Client: The target is the helix-hairpin-helix DNA-binding motif class 1 domain-containing protein from an Acidobacteriota bacterium.

Target sequence: MDNLSIARLFANIGDLLELKGENTFKIRAYRAAADIIGHASEPFAELNTEELLAIPGIGKAIAEKIREIAETGRLTFHQKLLGEFPTTILDLLHLQGVGPKTVALLYQGLGLGSIDELEIAATEGRLSSLPGLGPKKEQLILTAVARHRQGEGRPLRRTAT

Starting minibinder: SEEERLLREVDALEAEMRRRAREALREFARRRRERGDDEEEIEDDVRLAREQGESQFEILYEYLRRGERGRFRRRYDLVARNLEDGLRDLEESP

Consultant: Every structure and binding effect here is a computed prediction, not a measurement.

Client: Is the binder's R47Y variant predicted to bind the target less well than the starting design?

Consultant: Yes, less well. R47, in the binder's second helix, forms a salt bridge with target E64. Tyrosine cannot supply that positive charge, which may be why the variant has no reliable bound arrangement. The starting design remains the current lead.

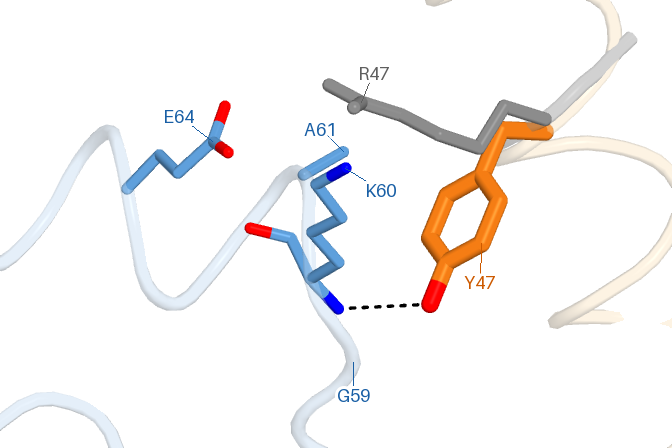
R47Y near target G59, K60, A61 and E64, with the old side chain gray, the new one orange and target residues blue. The close-ups each come from a single predicted structure, whose polar contacts are dashed; the text counts only contacts that most of the models share.

Client: Would the D85E variant be expected to bind more weakly than the current lead, or more strongly?

Consultant: More strongly, most likely. This position in the binder's third helix forms a salt bridge with target R28 both before and after. Glutamate is one methylene longer, so it may reach the arginine with better geometry. D85E is carried forward into the current lead.

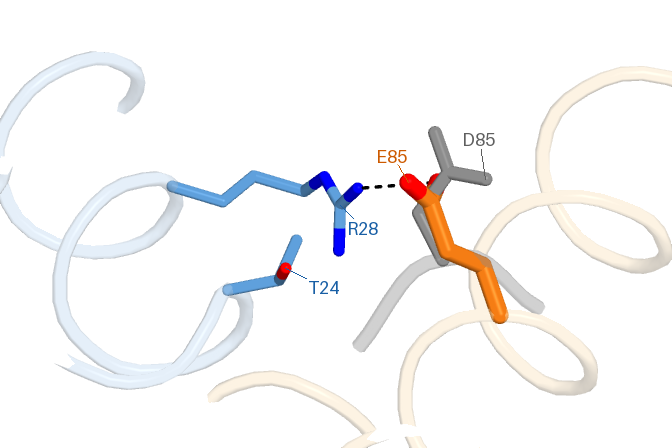
D85E with target T24 and R28.

Client: Is the E51I variant predicted to be worse at binding?

Consultant: Yes, far worse. E51, in binder helix 2, lies against target G59 and K60 and hydrogen-bonds to the backbone of K60 and A61. A carboxylate suits the exposed backbone NH groups typical of a helix's beginning. Isoleucine's side chain cannot accept such bonds, and no convincing complex emerges.

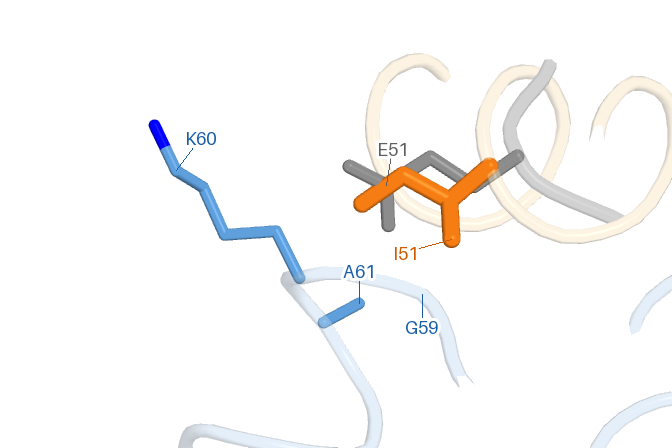
E51I laid onto the earlier design's pose, with target G59, K60 and A61.

Client: Could you say whether D89H is a favourable mutation for predicted binding?

Consultant: It is unfavourable. D89, in binder helix 3, touches target N23 and T24 and hydrogen-bonds to the T24 backbone. Histidine keeps only the N23 contact. The compact carboxylate probably fits the start of that target helix better than a ring does.

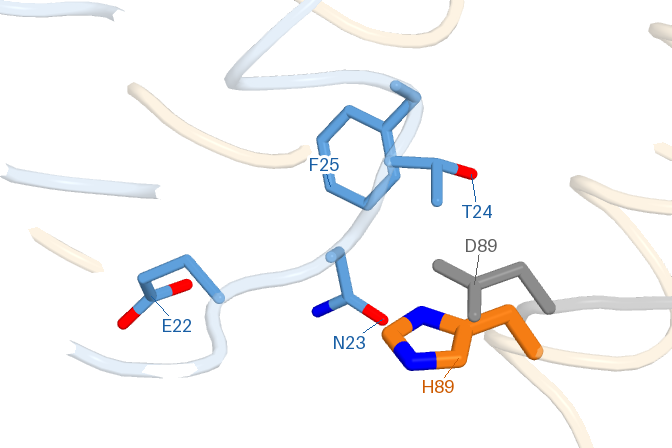
D89H with target E22, N23, T24 and F25.

Client: What is the expected affinity change for the L90D variant?

Consultant: A large decrease. L90, in binder helix 3, rests against target F25, whereas the aspartate variant cannot be placed with confidence. Putting a charge beside that aromatic ring probably sacrifices hydrophobic packing and adds a cost for shedding water.

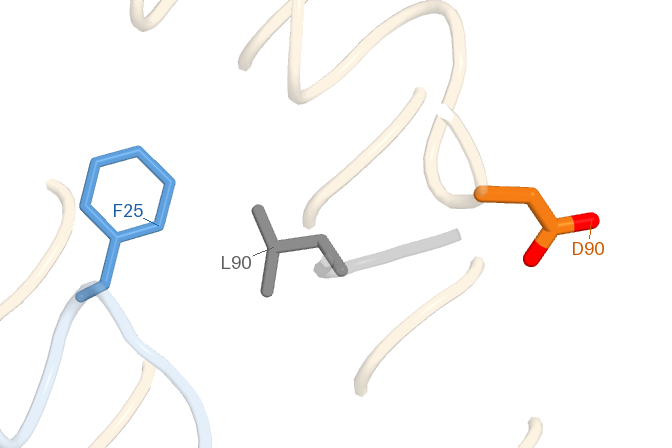
L90D laid onto the earlier design's pose, with target F25.

Client: Does the E85L variant bind less well than the current lead in the predictions?

Consultant: Yes, less well. Leucine cannot maintain binder E85's salt bridge with target R28, and the binding arrangement becomes uncertain. Taken with the aspartate comparison, this suggests that the position benefits from both negative charge and sufficient reach.

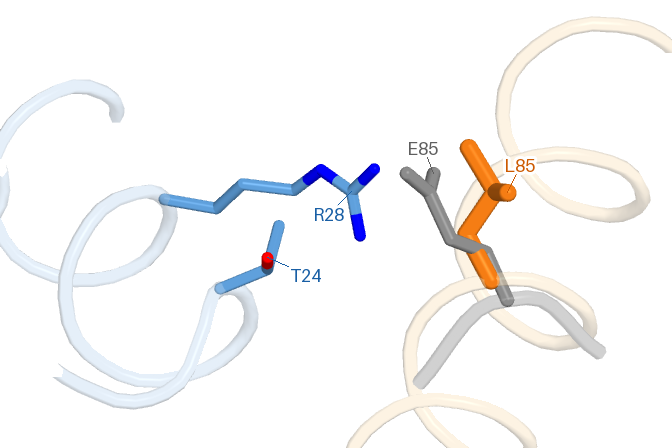
E85L with target T24 and R28.

Client: Would modelled binding be weaker or stronger with Q52H?

Consultant: Much stronger, most likely. Q52, in binder helix 2, contacts target F25 and A29, while histidine sits against R28 and A29. Its flat ring may fit this face of the target helix more snugly, though the contacts alone don't explain so large a gain. Q52H joins D85E in the current lead.

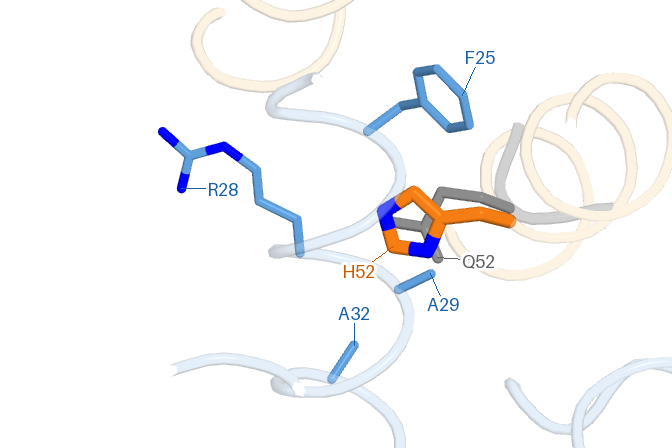
Q52H with target F25, R28, A29 and A32.

Client: Is the E62Y variant computed to be worse at binding than the current lead?

Consultant: No, they're comparable. E62, in binder helix 2, has no consistent contact with the target in the current lead, while tyrosine reaches target P56. Aromatic rings often pair well with proline, but this added contact brings no clear benefit, so E62 stays.

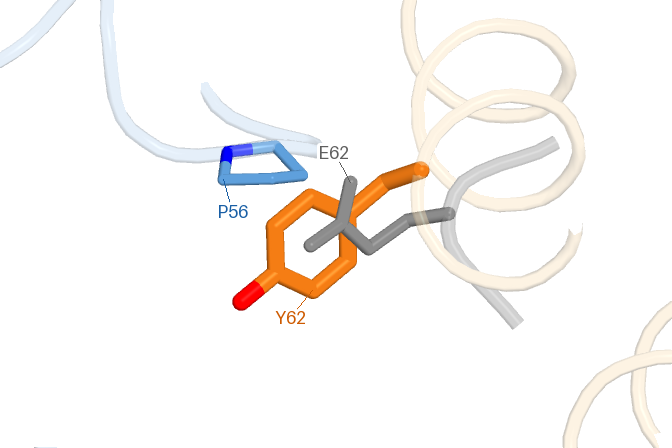
E62Y with target P56.

Client: Do the predictions make H52D a favourable mutation for binding?

Consultant: No, highly unfavourable. Binder H52 lies against target R28 and A29; aspartate instead touches F25 and forms a salt bridge with R28. The binder also shifts. Its R47 trades target A61 and the E64 salt bridge for contact with K60, and its L48 loses target K26. Binder D44 meets target A61 but approaches the similarly charged E64. The new salt bridge apparently cannot pay for this wider disruption.

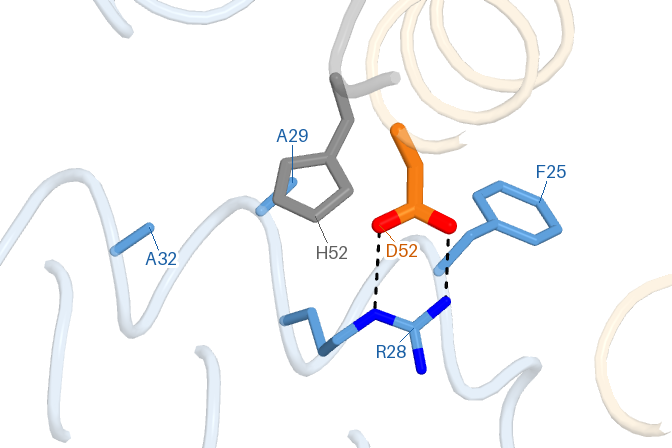
H52D with target F25, R28, A29 and A32.

Client: How is affinity expected to change for the I59N variant?

Consultant: It decreases. I59, in binder helix 2, covers P56 and G57 in a target loop, while asparagine makes no lasting contact. Elsewhere, target A61 touches binder L48 in place of R47. The loop seems to prefer a nonpolar partner at this spot.

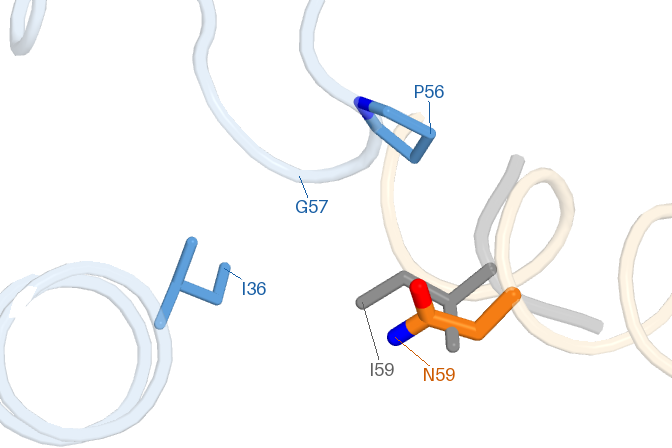
I59N with target I36, P56 and G57.

Client: Is the A49K variant expected to bind less well than the current lead?

Consultant: Yes, much less well. A49, in binder helix 2, sets its methyl group against target F25. With lysine, no dependable docking arrangement appears. A long, charged side chain is probably hard to accommodate so close to the ring.

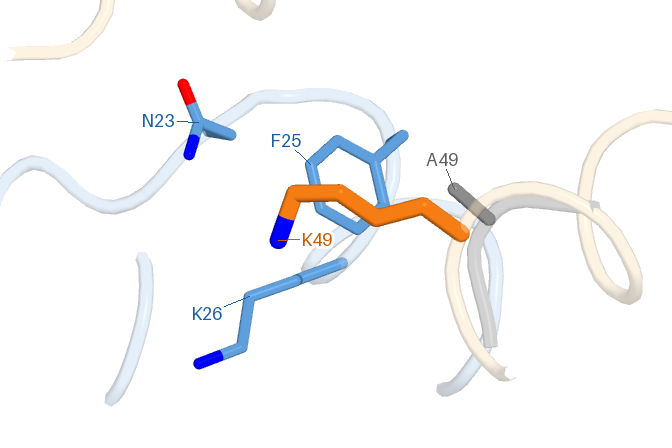
A49K laid onto the earlier design's pose, with target N23, F25 and K26.

Client: Would the E51R variant have weaker or stronger predicted binding?

Consultant: Far weaker, most likely. Binder E51 hydrogen-bonds to the backbone of target K60 and A61, and the arginine variant has no trustworthy placement. Arginine's side chain donates hydrogen bonds where the site appears to need an acceptor, and it could also be repelled by target K60.

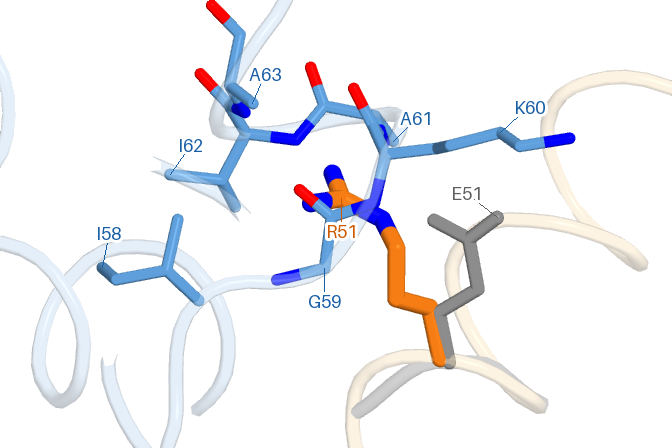
E51R laid onto the earlier design's pose, with target residues I58 through A63.

Client: Is the S55G variant worse at binding, as modelled?

Consultant: No, it's better. S55, in binder helix 2, rests against target G57, which glycine only grazes. Elsewhere, binder D89 gains contact with target N23 and loses a hydrogen bond to T24. Removing the side chain might ease crowding at the loop, but the contacts don't establish a cause. S55G is kept, making the current lead Q52H+S55G+D85E.

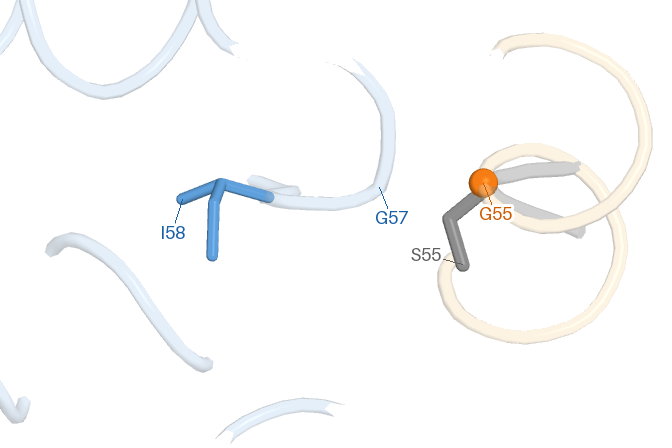
S55G with target G57 and I58.

Client: Could you say whether A49V is predicted to favour binding?

Consultant: It is neutral, neither favourable nor harmful. Valine retains alanine's contact with target F25, while binder L87 also reaches that ring and binder D89 gains a hydrogen bond to target T24. Given the lysine result, the position seems to accept small nonpolar side chains. With no net gain, A49 stays.

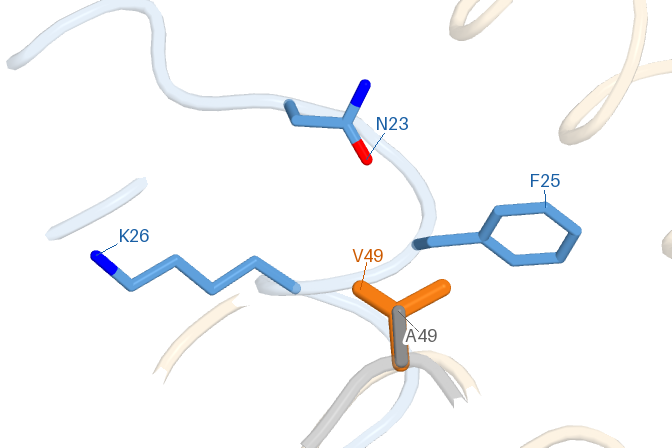
A49V with target N23, F25 and K26.

Client: What is the expected affinity change for the L48I variant?

Consultant: None to speak of. L48, in binder helix 2, nestles among target K26, A29, Y30 and I62. Isoleucine keeps Y30 and I62 and exchanges the others for A61. Binder D44 gains a salt bridge with target K65, while binder L90 loses target F25. These changes may balance out, and L48 is retained.

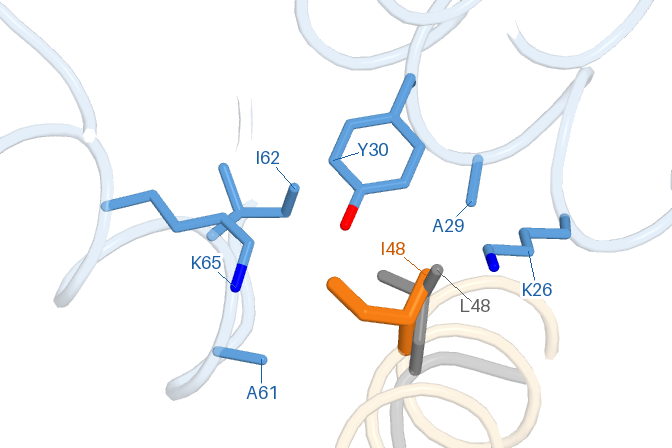
L48I with target K26, A29, Y30, A61, I62 and K65.

Client: Does the G86M variant bind less well than the current lead, according to the predictions?

Consultant: No, about as well. G86, in binder helix 3, only brushes target F25 and R28, whereas methionine lies against F25. There seems to be room for a larger side chain, but filling it offers no clear advantage, so the mutation is not kept.

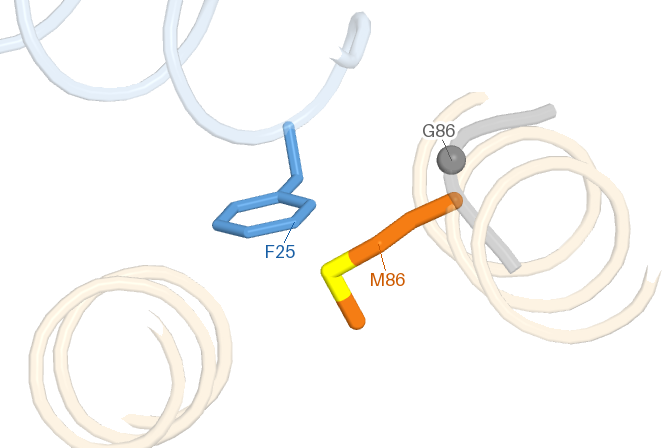
G86M with target F25.

Client: Would you expect weaker or stronger binding from the L48R variant?

Consultant: Much weaker, most likely. Binder L48 occupies the largely nonpolar patch formed by target K26, A29, Y30 and I62, and the variant lacks a well-defined bound position. Since isoleucine is tolerated, the likely problem is burying a longer, positively charged side chain there.

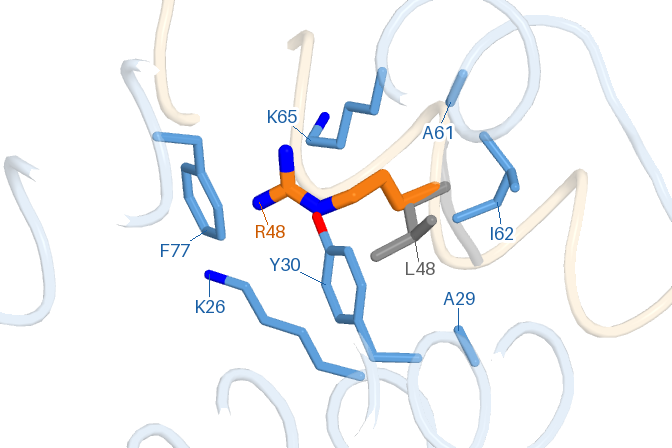
L48R laid onto the earlier design's pose, with target residues including K26, A29, Y30 and I62.

Client: Is the E51L variant predicted to be worse at binding than the current lead?

Consultant: Yes, far worse. Binder E51 contacts target G59 and K60 and hydrogen-bonds to the K60 and A61 backbone; leucine yields no reliable complex. Leucine, isoleucine and arginine all lack a side-chain acceptor, which suggests that those bonds matter more than simply occupying the space.

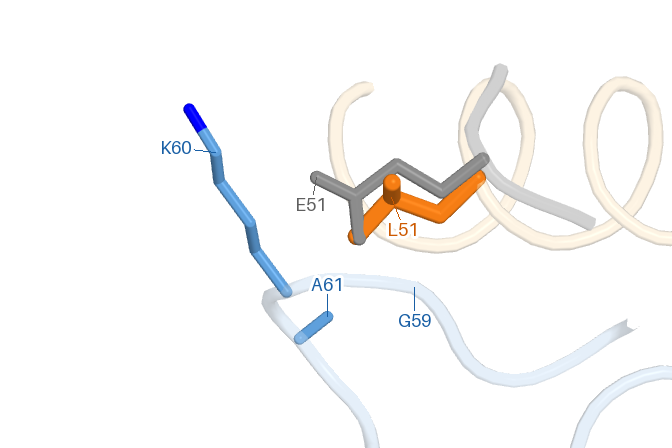
E51L laid onto the earlier design's pose, with target G59, K60 and A61.

Client: Which design comes out best overall?

Consultant: Q52H+S55G+D85E, which is predicted to bind far better than the starting design and has a confidently modelled interface.

Final sequence: SEEERLLREVDALEAEMRRRAREALREFARRRRERGDDEEEIEDDVRLAREHGEGQFEILYEYLRRGERGRFRRRYDLVARNLEEGLRDLEESP

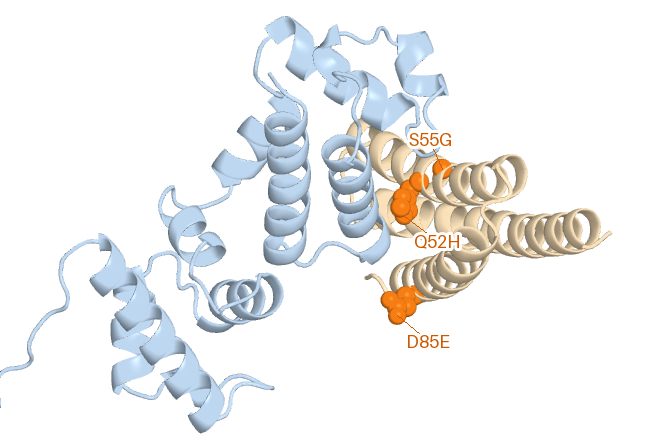
The whole final complex, with the target pale blue, the binder pale orange and side chains that differ from the start as orange spheres.

Client: What does this target want from a binder?

Consultant: The predictions favour nonpolar packing flanked by well-placed polar groups, supplied by binder helices 2 and 3. The packing calls for leucine or isoleucine at binder position 48 against target Y30 and I62, alanine or valine at 49 and leucine at 90 against target F25, and isoleucine at 59 against target P56 and G57. Histidine is the best residue tried at binder position 52, where it rests on target A29 in the final complex, and glycine is preferred to serine at 55.

Among the polar groups, the predictions favour binder E51 for the backbone of target K60 and A61, and binder D89 for the backbone of target T24, a bond that varies between models but is present in the final one. Binder R47 and E85 supply matching charges for target E64 and R28, respectively.

They weigh most heavily against replacing binder E51 with a nonpolar or positive side chain, introducing positive charge at 48 or 49, and placing aspartate at 52 or 90. Added bulk at 62 or 86 is tolerated, but an extra contact alone does not ensure better predicted binding.